# Editing a minibinder against a Pimelobacter SnoaL-like protein

The target is a SnoaL-like domain-containing protein from Pimelobacter.

Target sequence: MSHDLPPDLRALVDRLDDGLRAGDLAAVAALCDPDPSLTVHDVDGHLYRGARHWVRRPPLPAGRARLDDVAAEVTLHGPLALVTWSGAEVARATALVVRRPAGWRVVHLHHSSATPGPRPGNI

Starting binder: MSDEEEAWRAVEEIYRRFADIAMHWLEDEVEPLLEEGDRERLEREVRRYRRIFDDVRDQLRRVARELLNS

Folding the sequences together gives this model.
């Protein structure tokens, strides 16, 4: 039903979705603002500022990202879009996307488990 | 409507949508922790979401200033 996205935004959202599901942080970072504008609140509970530090995080298992059963939804207002993976039972994610002269760019990403994961026995 | 008015309206609408979603998620995370009495995890989740809310607000403010800087 909500298929009235500008084609360039749809392309970005599709690439973002693919990257997140594959755990391909470099692919996701390529869609993001350069440093240091990007902020990422990731599944490890850490806040990363800029992509350089974040891409060194161990990737999520490919094909089994916690977004497996969730469709991305997009709320678009002018030069701003919010991408939400709603309906997720396992994972929750949002991305804030901004239209730049060079194209749409992710400036904020939040990705977390919908339920607290098993607590590791150490930290 | 001016470009400035549209930019700020977009910021307000995006933040409102984000806040609605994030509050539902926080409530879903908090409910089982309250039932279990796990106060430490509850406080951690509230702080985590507070940081996320603050970050989104700060990013939207930054973007609004960039859009108005012409």
């Amino acid at each position: 039903m909500s298929h009235d996205l500008p084609p360039d935004l749809r392309a970005l959202v599709d690439r973002l979705d693919d990257g997140l599901r594959a755990g391909d942080l470099a692919a996701v970072a390529a869609l993001c603002d350069p440093d240091p504008s990007l902020t990422v609140h990731d599944v490890d509970g850490h806040l990363y500022r800029g992509a350089r530090h974040w891409v060194r995080r161990p990737p999520l298992p490919a094909g089994r990202a916690r977004l497996d059963d969730v469709a991305a939804e997009v709320t678009l207002h002018g030069p701003l879009a919010l991408v939400t993976w709603s309906g997720a039972e396992v994972a929750r994610a949002t991305a804030l996307v901004v239209r730049r002269p060079a194209g749409w760019r992710v400036v904020h990403l939040h990705h977390s488990s919908a339920t607290p994961g098993p607590r590791p026995g150490n930290i | 409507m001016s470009d400035e008015e549209e930019a700020w309206r977009a910021v307000e609408e995006i933040y409102r949508r984000f806040a609605d979603i994030a509050m539902h998620w926080l409530e879903d995370e908090v409910e089982p922790l309250l039932e279990e009495g796990d106060r430490e995890r509850l406080e951690r989740e509230v702080r985590r979401y507070r940081r996320i809310f603050d970050d989104v607000r700060d990013q939207l403010r930054r973007v609004a200033r960039e859009l108005l800087n012409s």

Every structure and binding effect here is predicted, and none is measured.

## Early helix 1 and the middle of helix 2

With tyrosine in place of the binder's Ile14, the computed outcome against the starting design is negative for binding. In helix 1, isoleucine nestles among the target's Thr75, His77, Leu80, Ala81 and Leu82. Of these, tyrosine keeps only Leu82, instead hydrogen bonding to the target's Thr94 and His108 as the binder shifts. The ring seems too large for the original seat.

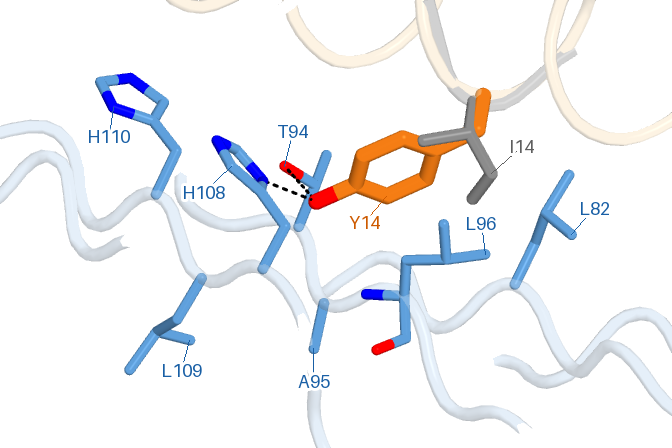
Tyrosine (orange) replaces Ile14 (gray, old binder overlaid on the new pose), with target residues including Leu82, Thr94 and His108 in blue. In every panel, a dashed line is a polar contact in that particular model; the text goes by what most predictions agree on, which may be fewer bonds.

Here is the call for glutamine in place of Arg51, in binder helix 2: predicted binding is down. Arginine only grazes the target's His41 and Gly45, while glutamine rests against His41 and Leu47. The cost may lie nearby, where the binder's Asp55 loses its hydrogen bonds to the target's Thr39 and His108.

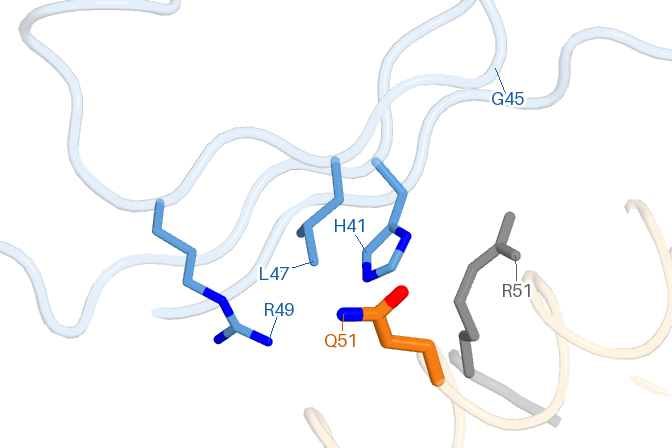
Glutamine in place of Arg51, with target His41, Gly45, Leu47 and Arg49.

Isoleucine in place of Val11, in helix 1, is predicted to make the binder hold the target far less well. Both side chains touch the target's Leu80, but the binder's Asp55 and Gln59 lose hydrogen bonds to the target's Thr39. Even a little extra bulk may disturb how the helices sit.

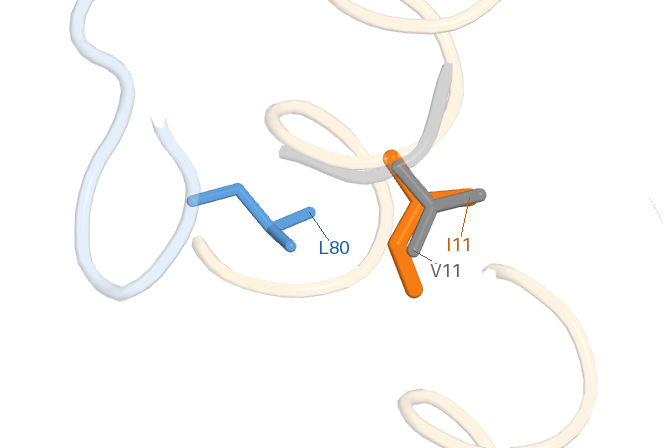
Isoleucine in place of Val11, with target Leu80.

For tyrosine in place of the binder's Val11, the computed outcome is strongly negative for binding. This mutant has no reliable placement on the target, so its contacts cannot be read. Together with isoleucine, it suggests little spare room beside the target's Leu80.

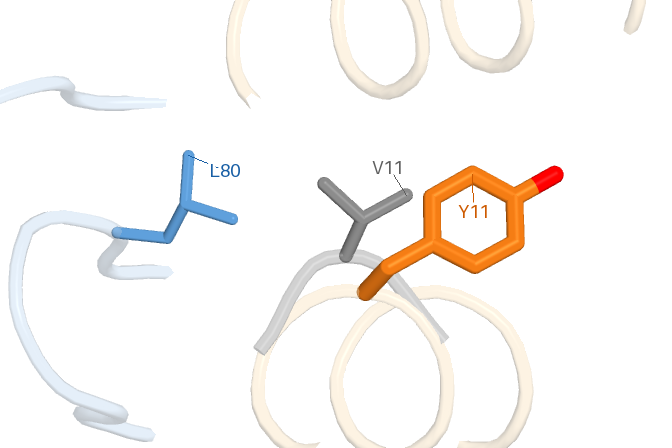
Tyrosine in place of Val11, with target Leu80.

The call for leucine in place of Phe18, in binder helix 1, is that predicted binding falls sharply. Phenylalanine lies against the target's Leu82, and the mutant finds no dependable binding position. Leucine is also hydrophobic, so the ring's size or flat shape probably matters.

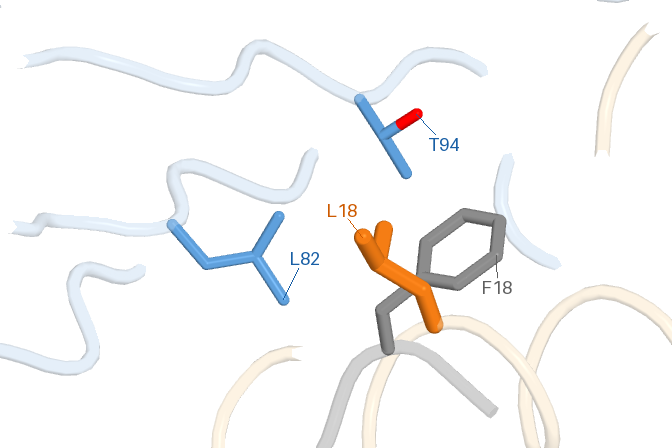
Leucine in place of Phe18, with target Leu82 and Thr94.

## Along helix 2

Tyrosine in place of Asp55 makes the binder a much poorer partner in the prediction. Aspartate hydrogen bonds to the target's Thr39, His41 and His108, whereas the mutant's placement is uncertain. A bulky ring presumably cannot stand in for a short carboxylate among these polar groups.

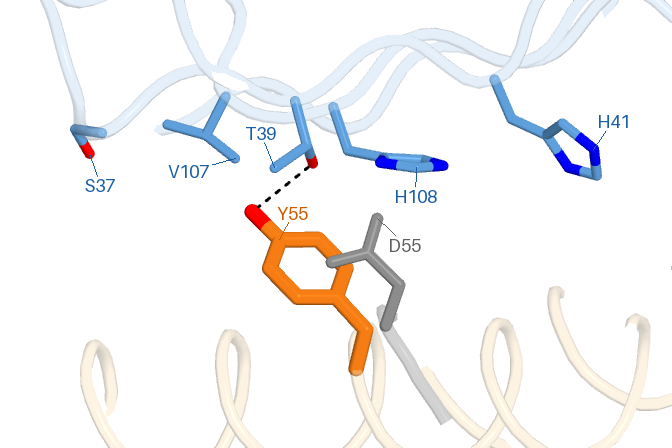
Tyrosine in place of Asp55, with target residues including Thr39, His41 and His108.

Computed against the running best, still the starting design, glutamate in place of the binder's Tyr49 is negative for binding. Tyrosine brushes the target's Arg92 and Ser112, while glutamate makes no lasting contact. The binder's Trp25 also leaves the target's Thr94, so the tyrosine may support neighbouring interface residues.

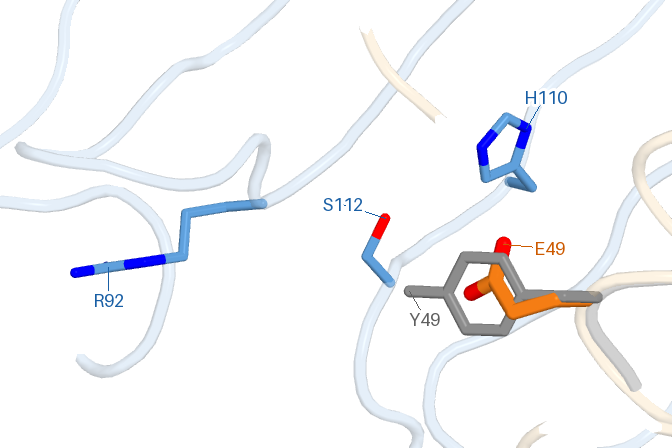
Glutamate in place of Tyr49, with target Arg92, His110 and Ser112.

For phenylalanine in place of the binder's Arg62, predicted binding is far down. Arginine forms a salt bridge with the target's Asp33, despite sitting near the target's positive Arg100. Phenylalanine merely skims Arg100. Losing the bridge apparently outweighs any relief from repulsion.

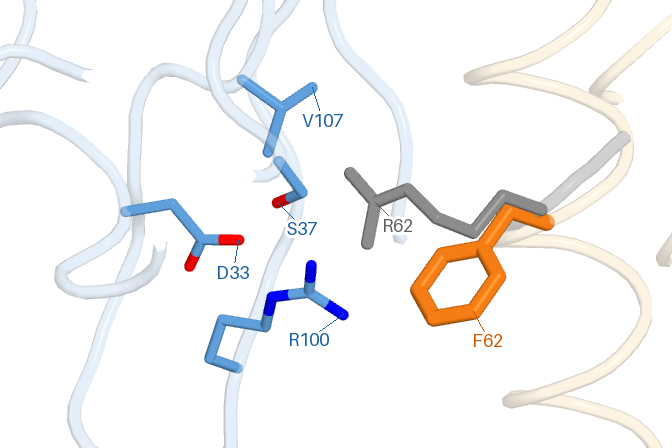
Phenylalanine in place of Arg62, with target residues including Asp33 and Arg100.

Threonine in place of Arg41, early in helix 2, leaves the binder's predicted grip about the same. Either side chain only grazes the target's Pro116, so arginine's length and charge seem to contribute little in this design. The edit is not kept.

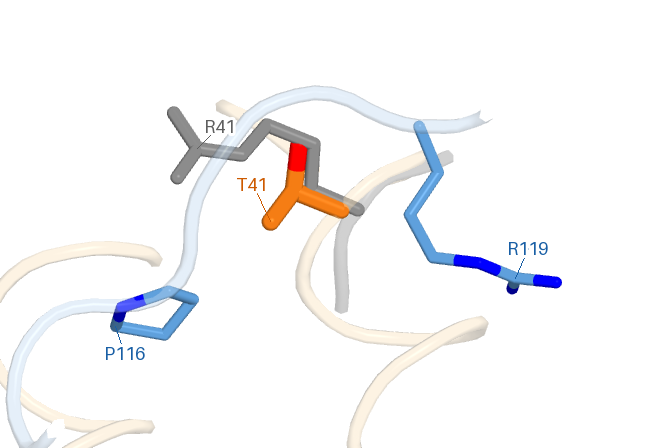
Threonine in place of Arg41, with target Pro116 and Arg119.

With lysine in place of the binder's Glu66, the computed outcome is negative for binding. Glutamate's salt bridge to the target's Arg100 gives way to neighbouring positive charges, and their repulsion is the likely cost.

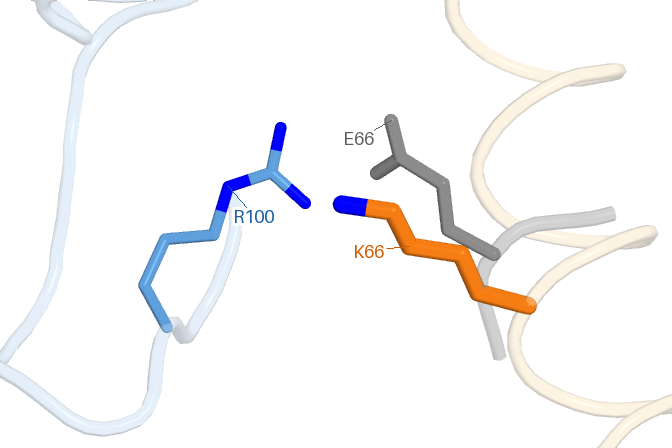
Lysine in place of Glu66, with target Arg100.

The call for tyrosine in place of the binder's Arg41 is a steep drop in predicted binding. Unlike arginine, tyrosine lies along the target's loop from Pro116 to Arg119 and hydrogen bonds to the Gly117 backbone. However, the binder moves, and its Trp25 leaves the target's Thr94 and His110. Since threonine is tolerated, the trouble is probably the ring gaining loop contacts at the expense of the central fit.

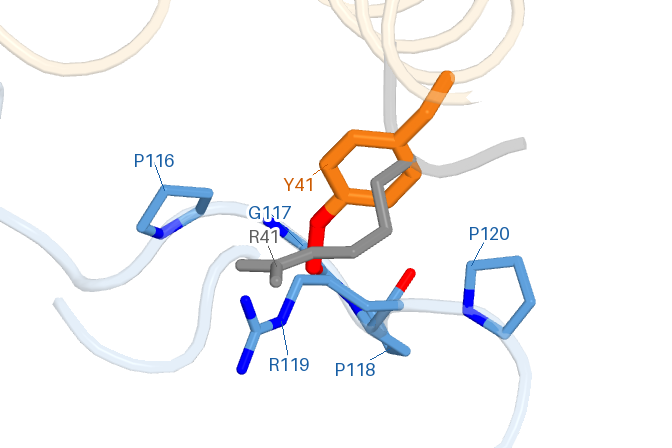
Tyrosine in place of Arg41, old binder overlaid on the new pose, with target Pro116 through Pro120.

Isoleucine in place of Tyr49 is expected to make the binder bind far worse. Like glutamate, it gives up tyrosine's light touch on the target's Arg92 and Ser112. That small change does not explain so large a loss, though both mutants suggest a structural role for the ring.

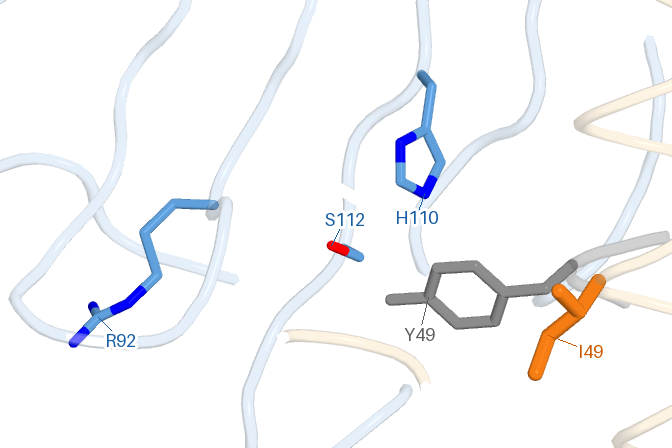
Isoleucine in place of Tyr49, with target Arg92, His110 and Ser112.

For asparagine in place of the binder's Ile52, the computed result is strongly negative for binding. Asparagine keeps isoleucine's contact with the target's His41 and His110 and adds a hydrogen bond to His108. Meanwhile, the binder's Asp55 loses its bonds to the target's Thr39 and His108. The amide may compete with aspartate while covering the histidine rings less well.

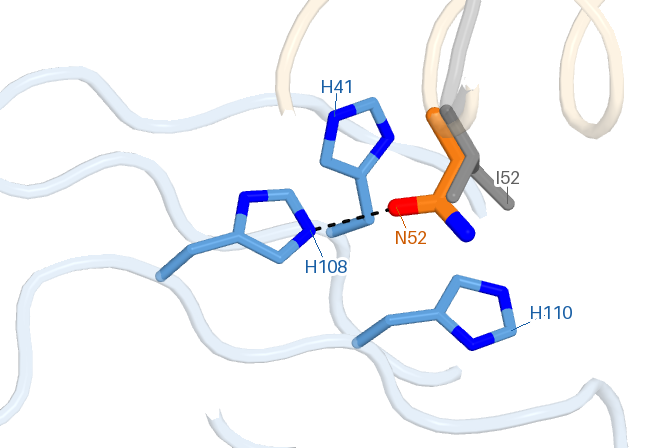
Asparagine in place of Ile52, with target His41, His108 and His110.

## The later turns of helix 1

Here is the call for arginine in place of the binder's Glu29: predicted binding is up. Glutamate pairs with the target's Arg92. Arginine reaches instead toward the target's C-terminal tail, hydrogen bonding to the Ser113 side chain and the backbones of Ser113 and Thr115, and lying against Thr115 and Pro116. The binder's Pro32 and Leu33 also meet that proline, and its Arg41 bonds to the target's Gly117 backbone.

A long hydrogen-bond donor seems well suited to this loop's exposed oxygens, and the binder's Asp28 remains available to pair with the target's Arg92. This mutant becomes the running best.

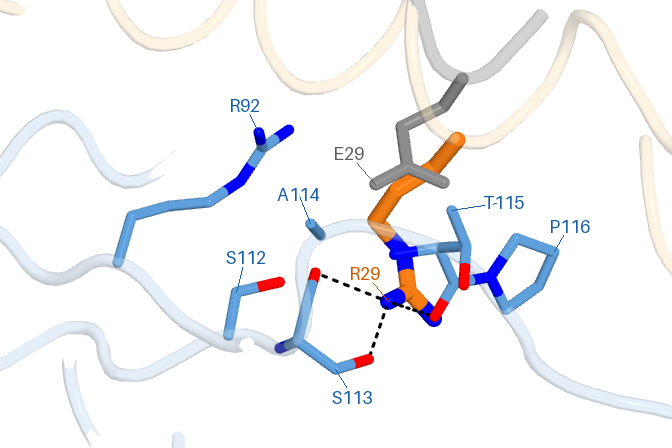
Arginine in place of Glu29, with target Arg92 and Ser112 through Pro116.

Glutamate in place of His24, added to the Arg29 design, makes the binder bind better in the prediction. Neither side chain holds a steady contact with the target. Elsewhere, the binder's Val63 gains contact with the target's Leu80, and its Tyr49 loses a hydrogen bond to the target's Ser112. These changes do not clearly explain the gain, which may arise within the binder. The running best now carries both edits.

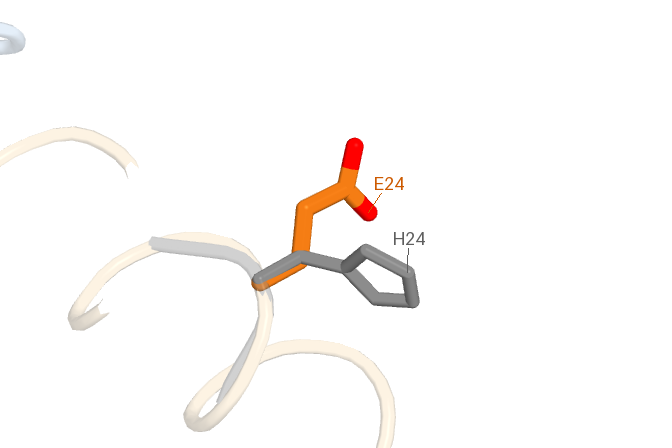
Glutamate in place of His24, with no target residue close enough to be drawn.

## Toward the ends of both helices

Computed against this running best, glutamine in place of the binder's Glu66 is flat for binding and is not kept. The salt bridge to the target's Arg100 becomes a hydrogen bond, and the binder's Arg62 swaps the target's Asp33 for Ser37. Taken with the lysine mutant, this suggests that a neutral acceptor suffices while a positive charge hurts.

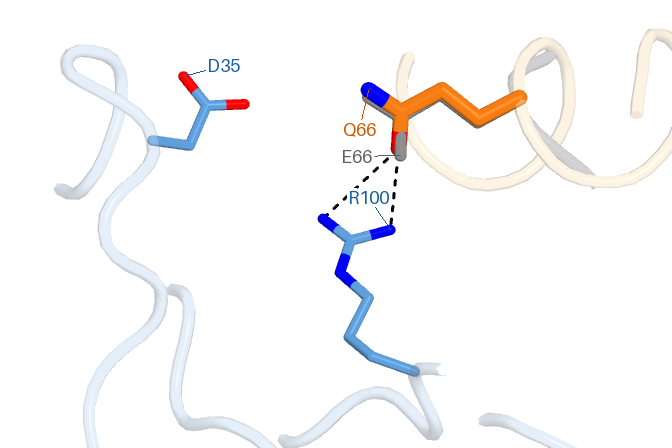
Glutamine in place of Glu66, with target Asp35 and Arg100.

For phenylalanine in place of Gln59, in binder helix 2, predicted binding is sharply down. Glutamine hydrogen bonds to the target's Thr39 and the backbones of Ser37 and Val107. The ring touches the target's Val98 and Val107 but cannot make those bonds, and the binder's Asp55 also loses the target's Thr39. Hydrophobic contact appears a poor substitute for this polar network.

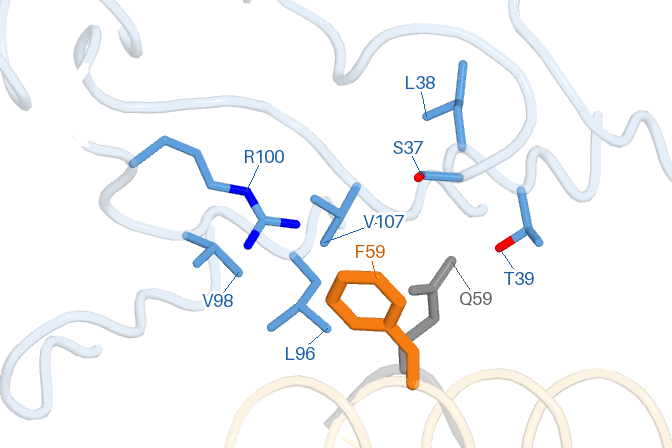
Phenylalanine in place of Gln59, with target residues including Ser37, Thr39, Val98 and Val107.

Glutamine in place of Glu36, at the end of helix 1, makes the binder bind no differently in the prediction. Glutamate has only a faint contact with the target's Arg119, and glutamine has no persistent one, so the charge seems dispensable. The edit is not kept.

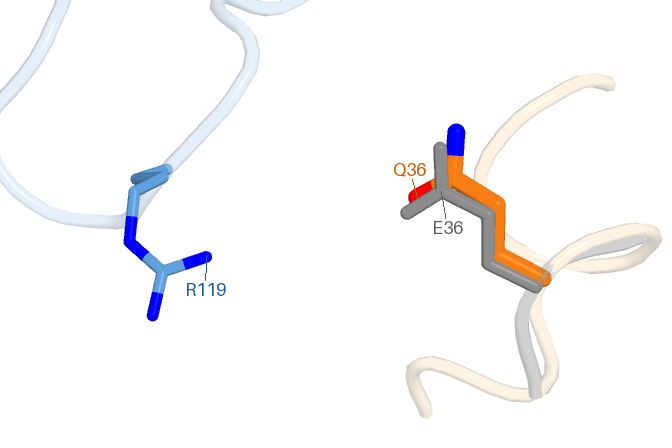
Glutamine in place of Glu36, with target Arg119.

## What this target wants from a binder

The best design overall carries glutamate in place of His24 and arginine in place of Glu29. It is predicted to bind far better than the start, with a confidently modelled interface.

Final binder: MSDEEEAWRAVEEIYRRFADIAMEWLEDRVEPLLEEGDRERLEREVRRYRRIFDDVRDQLRRVARELLNS

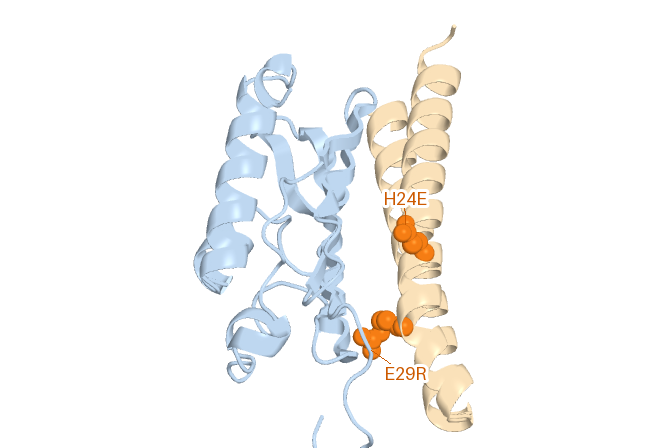
The final complex, with the target pale blue, the binder pale orange and the changed side chains as orange spheres.

On binder helix 1, the predictions favor closely fitted hydrophobic side chains against the target's strands: a small Val11, a branched Ile14 and an aromatic Phe18. The binder's Trp25, Arg17 and Asp28 are untested, but the first lies across the strands and the others pair with the target's Glu73 and Arg92. A long donor, arginine, is favored at binder position 29 to reach the target's tail, and glutamate is favored at 24 for unclear reasons.

On binder helix 2, they favor a nonpolar Ile52 beside the target's histidines, with Asp55 and Gln59 hydrogen bonding around the target's Thr39. The binder's Arg62 should stay to meet the target's Asp33, and position 66 needs an acceptor, charged or neutral, for the target's Arg100. The binder's Tyr49 and Arg51 are worth keeping despite their modest contacts.

The predictions argue against extra bulk at binder positions 11 and 14, aromatic rings at 41, 55, 59 and 62, and positive charge at 66. New contacts are a poor bargain when they come with a displaced binder or the loss of its Asp55 hydrogen bonds.